# Shaping a minibinder against a PKD domain-containing protein

The target was a PKD domain-containing protein from Bacillaceae, possibly a single domain of it. Its binding site was made of strands and adjoining loops.

Target sequence: MAYAVKLVGVPAFTVVGQQQPIQVCALSTEETEIPTYIQVTLGDSDQRHDIEFSFSNGEAIRFNRVGVHIFEPVIINSCGSIVSTYNRRGTYYFYVELKDARNNETLDREVVVVKVYKDKECMKNKHKNL

Starting design, an 86-residue helical minibinder: QSVEELIAPSLSALQRLKRSANPSQRRLIRAFRRFLVRAMISGSATEMSEEEQRDYSEFVRLVSAGDNAAAYEVLERILEELRRRQ

Modelled complex:
Amino acid sequence: MAYAVKLVGVPAFTVVGQQQPIQVCALSTEETEIPTYIQVTLGDSDQRHDIEFSFSNGEAIRFNRVGVHIFEPVIINSCGSIVSTYNRRGTYYFYVELKDARNNETLDREVVVVKVYKDKECMKNKHKNL
Amino acid sequence: QSVEELIAPSLSALQRLKRSANPSQRRLIRAFRRFLVRAMISGSATEMSEEEQRDYSEFVRLVSAGDNAAAYEVLERILEELRRRQ
Repeated sequence: MAYAVKLVGVPAFTVVGQQQPIQVCALSTEETEIPTYIQVTLGDSDQRHDIEFSFSNGEAIRFNRVGVHIFEPVIINSCGSIVSTYNRRGTYYFYVELKDARNNETLDREVVVVKVYKDKECMKNKHKNL
Repeated sequence: QSVEELIAPSLSALQRLKRSANPSQRRLIRAFRRFLVRAMISGSATEMSEEEQRDYSEFVRLVSAGDNAAAYEVLERILEELRRRQ
């Protein structure tokens, strides 16, 4: 595989209000570096979603409906740091695509699923199911 | 702490170090970058020793502090250790 996108530090389970530092990495084994960007699509759901991404420069982006967001151009073979905060419980499906900025074609795709509970007690009880 | 959580800061540190690298230093940077990228792509679950974790963390710290000479010394040590495992 010549290109990949990886999300580092994303938990499978979390709670509303918990800040989660994550890194978003764009990777290539190719000798030639190309300009790229990362597109994040919040997946289709009958649930209302509410998630905020905070960047190190102080900017923040809030997703509170099914939608698409583009992270700024990414230096290949590096990682960007962001902090996620979920403001509403639910199951979040993120479709993360590394895209070629020249033609908007998808170089790699990753699906990330995060289950967000109202609080730590709810999360603990769900894990003890069975 | 996952292996990926140790690798990602190292990739960022290499990009910073590259800005002032001479050709010999760029070869070291490319060698380590290639290893890190392959490890991330493969999703390797190989456990790192505490010593390796300290070396990776020290590399990142030294680059952040701007101590490039010391950072290259640590980088050479990391690369030598990686070669021994092949």

All structures and effects described here were computed, and binding was never measured.

Below, target residues are labelled as such, and all others belong to the binder. Initially, helix 1 rested Glu4, Glu5 and Ala8 against target Val8, Gln23 and Cys79, while Ser12 and Gln15 hydrogen-bonded to the target backbone. In helix 2, Val37, Met40 and Ile41 gathered around target Leu27, and Arg33 formed a salt bridge with target Glu33. Each mutant was compared with its parent, the best design up to that point.

## 1. p.Pro9His/p.Val60Thr

This mutant was predicted to bind better and became the parent. In helix 1, Pro9 had made no lasting contact, whereas histidine grazed target Gln23. Position 60, in helix 3, stayed off the interface. Removing a proline may have steadied helix 1, though neither mutation was tested alone.

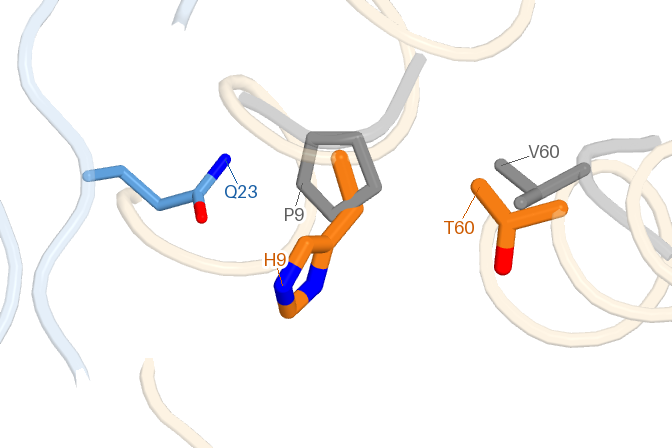
p.Pro9His/p.Val60Thr with target Gln23; in close-ups, old side chains are gray, new ones orange and target residues blue. Only one of the repeated predictions is pictured each time, with dashes for its possible hydrogen bonds; the text counts only contacts that most of the models share.

## 2. p.Ser12Pro/p.Asn22Ser/p.Ile41Met/p.Ser57Val

Computed binding went up, and all four mutations were kept. Met41 retained isoleucine's contacts with target Met1, Ala4 and Leu27 and added target Tyr3 and Thr29, as might suit a longer, flexible nonpolar chain. Pro12 gave up serine's hydrogen bond to the backbone of target Cys79, while neighboring Leu11 gained contact with target Ser78. Positions 22 and 57 lay outside the interface. Wider packing may have outweighed the lost bond.

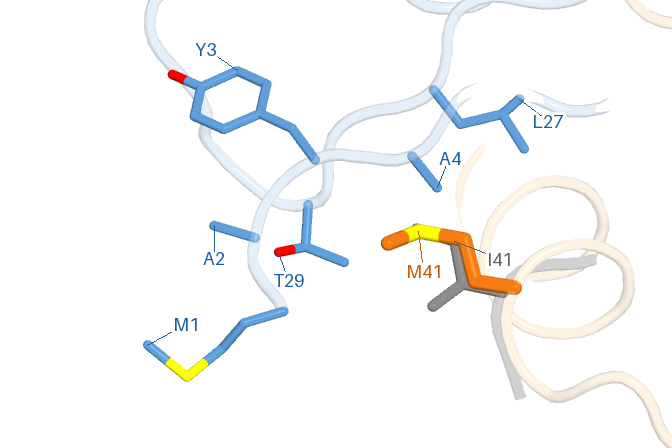
p.Ile41Met with target Met1, Tyr3, Ala4, Leu27 and Thr29.

## 3. p.Glu4His/p.Leu11Ala

The pair was predicted to be severely damaging, and no reliable binding arrangement emerged. In the parent, Glu4 had leaned on target Val8, and Leu11 had covered target Asn77, Ser78 and Cys79. Alanine was probably too short to span that stretch, although His4 could have shared the blame.

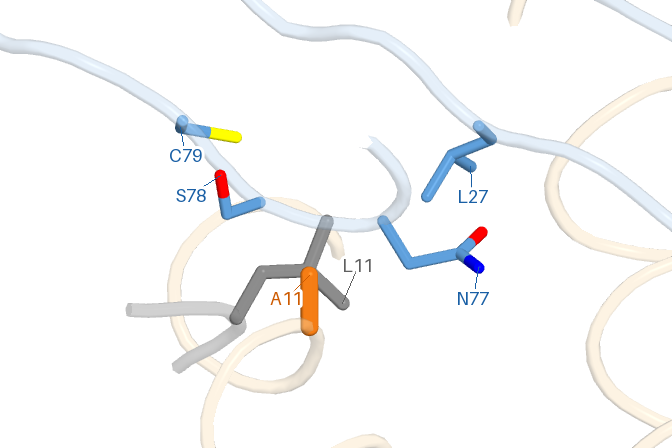
p.Leu11Ala with target Leu27, Asn77, Ser78 and Cys79.

## 4. p.Arg33Ile/p.Arg85Lys

Expected to be a stronger binder, this mutant became the parent. Arg33 no longer had its original salt bridge and simply lay against target Asn77. Isoleucine kept that contact without a charge, and Met40 gained a backbone hydrogen bond to target Lys6. Position 85, in helix 4, stayed clear of the target. A compact nonpolar group may have seated helix 2 better.

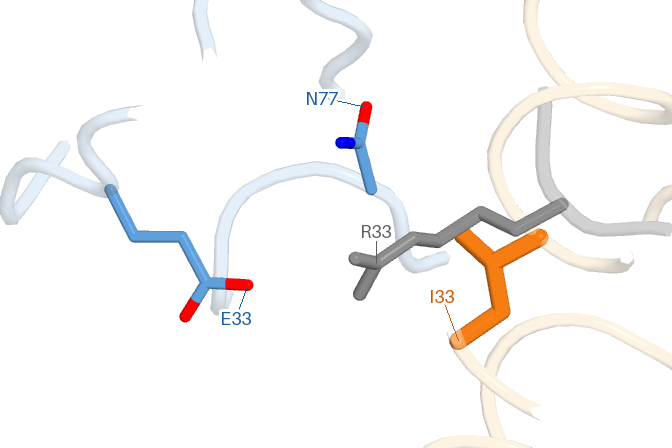
p.Arg33Ile with target Glu33 and Asn77.

## 5. p.Ala8Glu/p.Pro12Asn

Computed binding fell sharply. Glu8 added target Cys25 and Cys79 to alanine's contacts, and Asn12 restored a hydrogen bond to the backbone of target Cys79. However, Glu5, His9 and Leu11 each lost a contact. A larger, charged residue in this mostly nonpolar spot may have pushed helix 1 out of place.

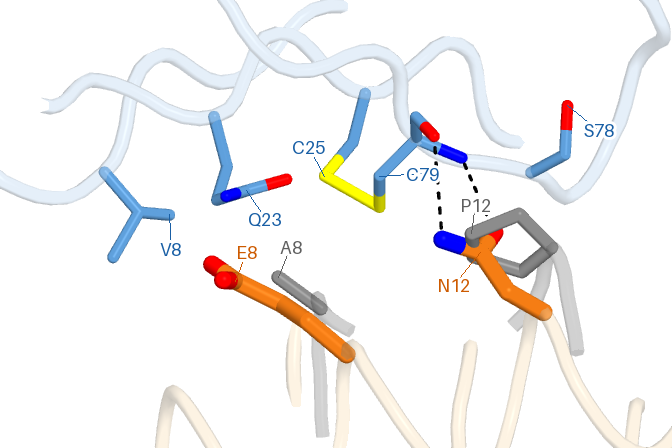
p.Ala8Glu/p.Pro12Asn with target Val8, Gln23, Cys25, Ser78 and Cys79.

## 6. p.Glu5Asp/p.Arg38Ala

These mutations were predicted to be tolerated, but with no gain, the parent stayed. The shorter Asp5 only brushed target Val8 and Gln23, and Ala38 lost arginine's faint contact with target Thr29. Both positions seemed peripheral, although a new salt bridge between Arg34 and target Glu31 may have offset small losses.

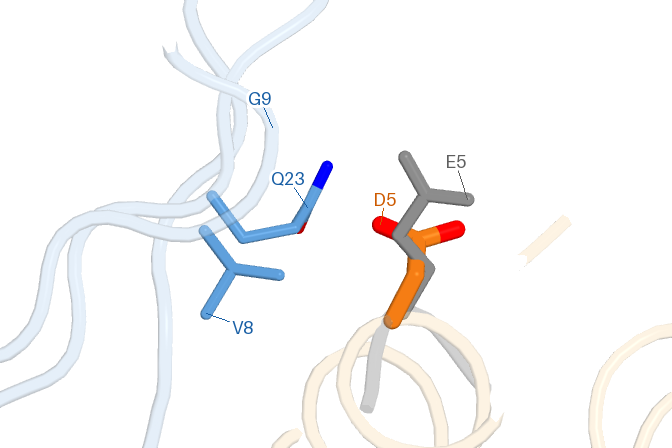
p.Glu5Asp with target Val8, Gly9 and Gln23.

## 7. p.Arg19Phe/p.Arg38Val

Computed binding was essentially unchanged, and the parent was retained. Phe19, in helix 1, lost arginine's glancing contact with target Ile75, while Val38 still skimmed target Thr29. Neither arginine appeared essential. A salt bridge that the parent had between Glu4 and target Lys6 also disappeared without evident cost.

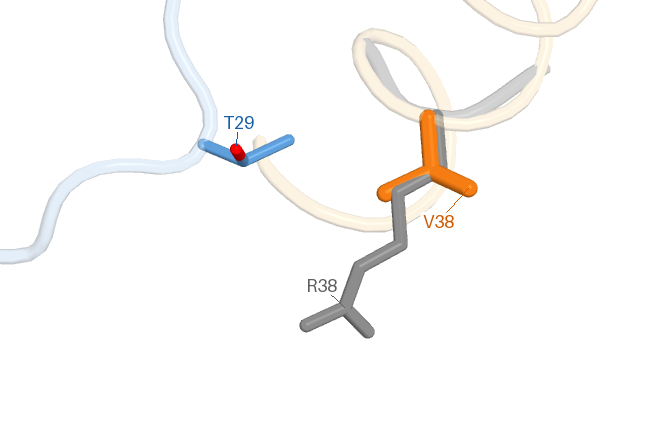
p.Arg38Val with target Thr29.

## 8. p.Arg19Lys/p.Met41Arg

This mutant was predicted to bind far worse. Arg41 hydrogen-bonded to the backbone of target Tyr3 and paired with target Asp108, but abandoned methionine's packing on target Ala4 and Leu27 through Thr29. The binder shifted, and Glu5 and Ala8 lost their contacts. Lys19 did not reach the target. Since position 19 had accepted phenylalanine, the charge at 41 was the likelier cause.

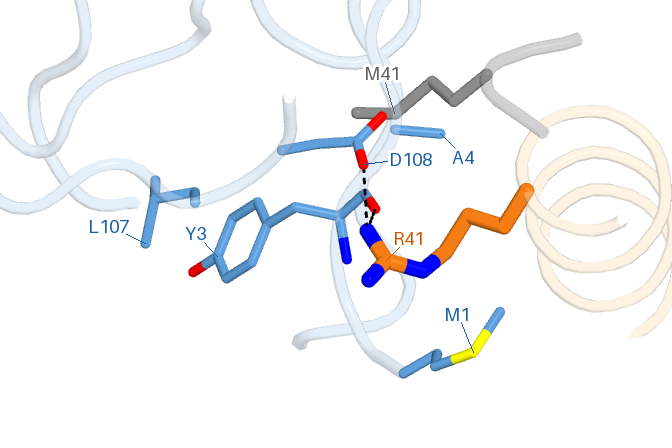
p.Met41Arg with target Met1, Tyr3, Ala4, Leu107 and Asp108, the old binder superimposed on the new pose.

## 9. p.His9Ser/p.Leu11Ser/p.Pro12Lys/p.Met40Trp

A much weaker binder was expected, and its placement was uncertain. The mutations replaced His9 against target Gln23, Leu11 and Pro12 beside target Ser78 and Cys79, and Met40 against target Leu27. Serine probably underfilled position 11, and tryptophan may have crowded position 40, but the four effects could not be separated.

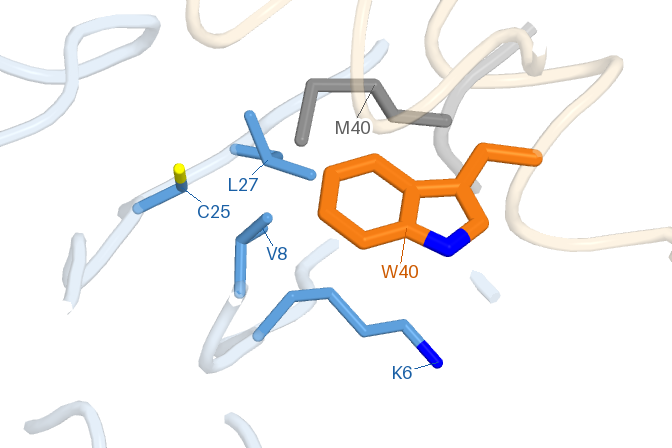
p.Met40Trp with target Lys6, Val8, Cys25 and Leu27.

## 10. p.Lys18Ile/p.Ile33Leu

Computed binding dropped steeply, leaving no dependable model of the complex. Lys18, in helix 1, had only grazed target Glu33, and Ile33 had rested on target Asn77. Such modest contacts did not explain so large a loss.

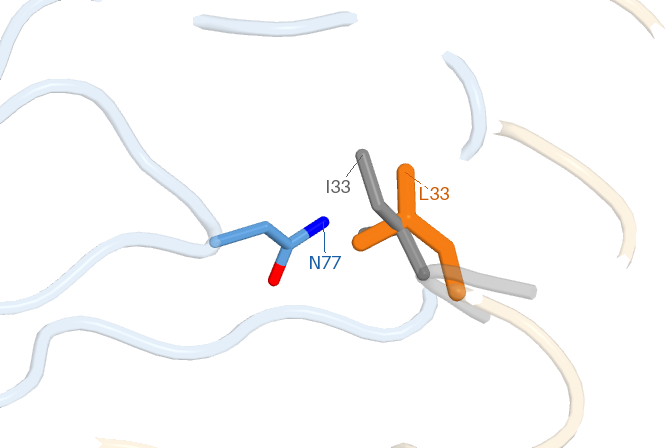
p.Ile33Leu with target Asn77, the mutant superimposed on the parent's pose.

## 11. p.Glu5Lys/p.Gln15Met

The combination was predicted to be highly damaging. Gln15 had hydrogen-bonded to the backbone of target Ile76 and Asn77. Methionine, similar in size but lacking the amide, merely brushed that stretch, and Leu11 lost target Ser78. Lys5 reversed a charge and loosened the contact with target Val8. The missing hydrogen bonds offered a plausible, though unisolated, cause.

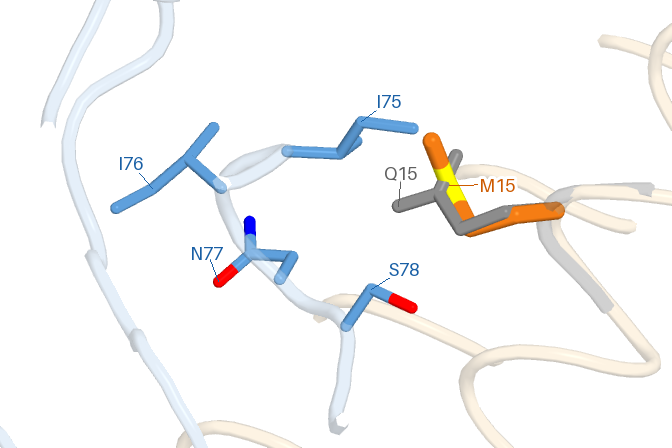
p.Gln15Met with target Ile75, Ile76, Asn77 and Ser78.

## 12. p.Glu5Asp/p.Lys18Ala

This mutant was predicted to bind about as well as the parent and was not adopted. Asp5 again touched target Val8 and Gln23 lightly, and Ala18 lost the marginal contact with target Glu33. Lysine thus seemed dispensable, suggesting that mutant 10 suffered from the residues it introduced.

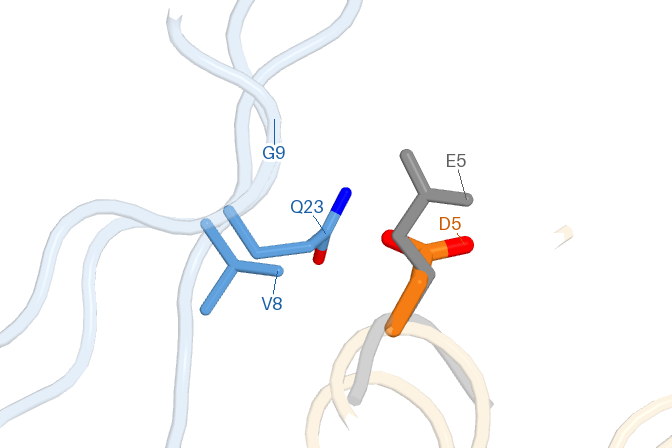
p.Glu5Asp with target Val8, Gly9 and Gln23.

## 13. p.Met40Gln/p.Met41Glu

Computed binding went far down, and the binder found no convincing position. Both methionines had packed on target Leu27, with Met41 also covering target Tyr3, Ala4, Ser28 and Thr29. An amide and a carboxylate would probably shed water here without finding enough polar partners in return.

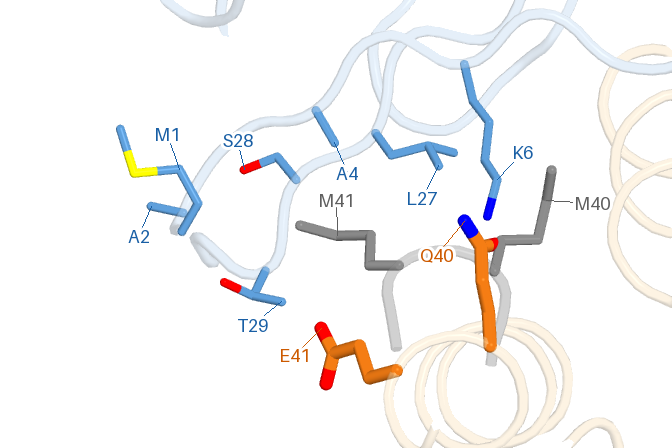
p.Met40Gln/p.Met41Glu with target Ala4, Lys6, Leu27, Ser28 and Thr29, the mutant superimposed on the parent's pose.

## 14. p.Ala8Met/p.Met40Gln

This mutant was expected to be a far weaker binder. Met8 reached target Cys25 and Leu27 but left target Gln23, and Glu4 came away from target Val8. Gln40 lost the backbone hydrogen bond and only skimmed target Lys6 and Leu27. Extra bulk at 8, polarity at 40, or both may have spoiled the fit.

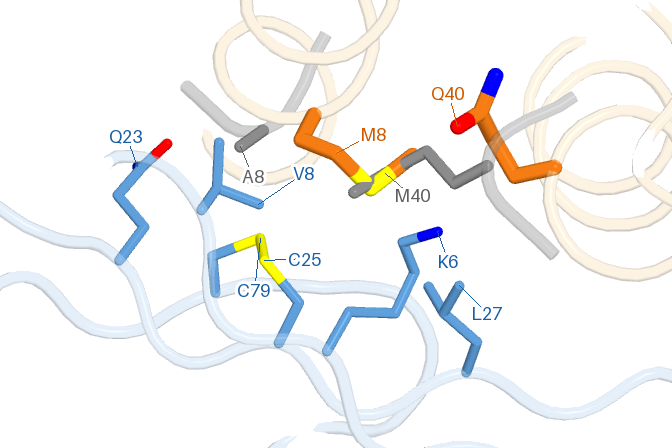
p.Ala8Met/p.Met40Gln with target Lys6, Val8, Gln23, Cys25 and Leu27.

## 15. p.Ala8Ser/p.Ile33Met

Together these were predicted to be tolerated, without displacing the parent. Ser8 preserved alanine's packing on target Val8 and Gln23 and added a backbone hydrogen bond with the latter. Met33 still lay on target Asn77. Position 8 apparently accepted polarity in a small side chain.

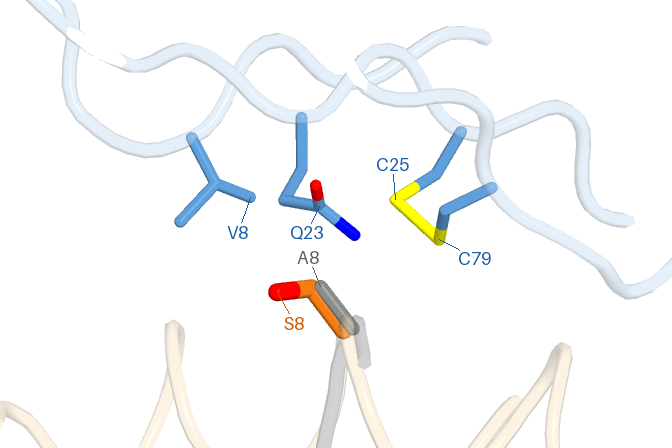
p.Ala8Ser with target Val8, Gln23, Cys25 and Cys79.

## 16. p.Ala8Asn/p.Met40Tyr

Much worse binding was predicted, with no trustworthy arrangement of the two chains. Ala8 had fitted against target Val8 and Gln23, and Met40 against target Leu27. Both replacements were bulkier and more polar, so crowding was plausible at either position.

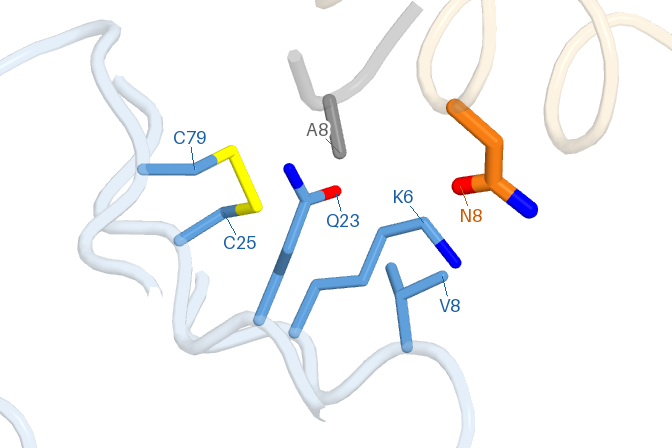
p.Ala8Asn with target Lys6, Val8, Gln23, Cys25 and Cys79.

## 17. p.Glu4Gln/p.Ile33Tyr

These mutations were predicted to be very damaging, and the complex could not be modelled with confidence. Gln4 lacked the charge to pair with target Lys6, but mutants 7 and 15 had tolerated losing that bridge. Tyrosine's ring may have been too bulky against target Asn77, although neither mutation was isolated.

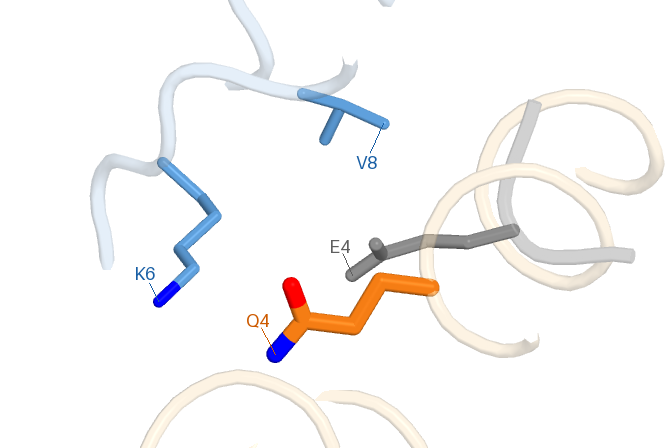
p.Glu4Gln with target Lys6 and Val8.

## What the predictions favor

Mutant 4 was the best design overall. It had a confidently modelled interface and was predicted to bind far better than the starting design.

Final sequence: QSVEELIAHSLPALQRLKRSASPSQRRLIRAFIRFLVRAMMSGSATEMSEEEQRDYVEFTRLVSAGDNAAAYEVLERILEELRRKQ

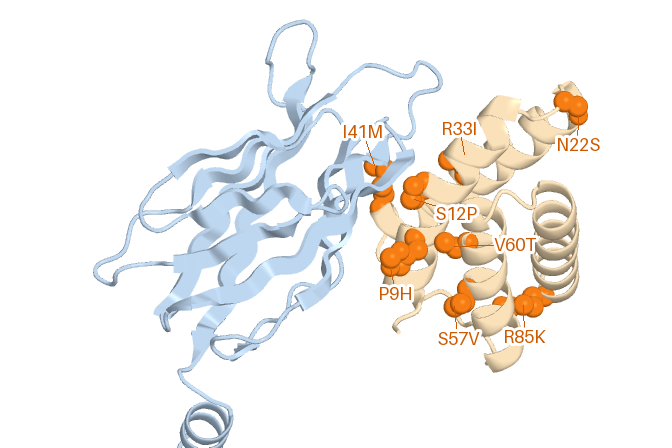
The final complex, with the target pale blue, the binder pale orange and side chains that differ from the start as orange spheres.

Because mutations always came in groups, preferences at single positions remained inferences. On helix 1, the predictions favored Glu4 beside target Lys6 and Val8, a small alanine or serine at 8, and His9 against target Gln23. They also favored leucine's nonpolar bulk at 11, over target Asn77 through Cys79, and the amide of Gln15 for bonding to the target backbone.

On helix 2, they favored isoleucine or methionine at 33 against target Asn77, and flexible, nonpolar methionines at 40 and 41 around target Leu27, alongside Val37, which was never varied. Positions 5, 18, 19 and 38 accepted some substitutions.

The changes to avoid, judging by the predictions, were replacing Glu4, enlarging position 8 beyond serine, shrinking 11, removing the amide at 15, placing leucine or tyrosine at 33, and putting aromatic or polar residues at 40 or charged ones at 41. New hydrogen bonds and salt bridges did not appear to compensate when the existing packing was disturbed.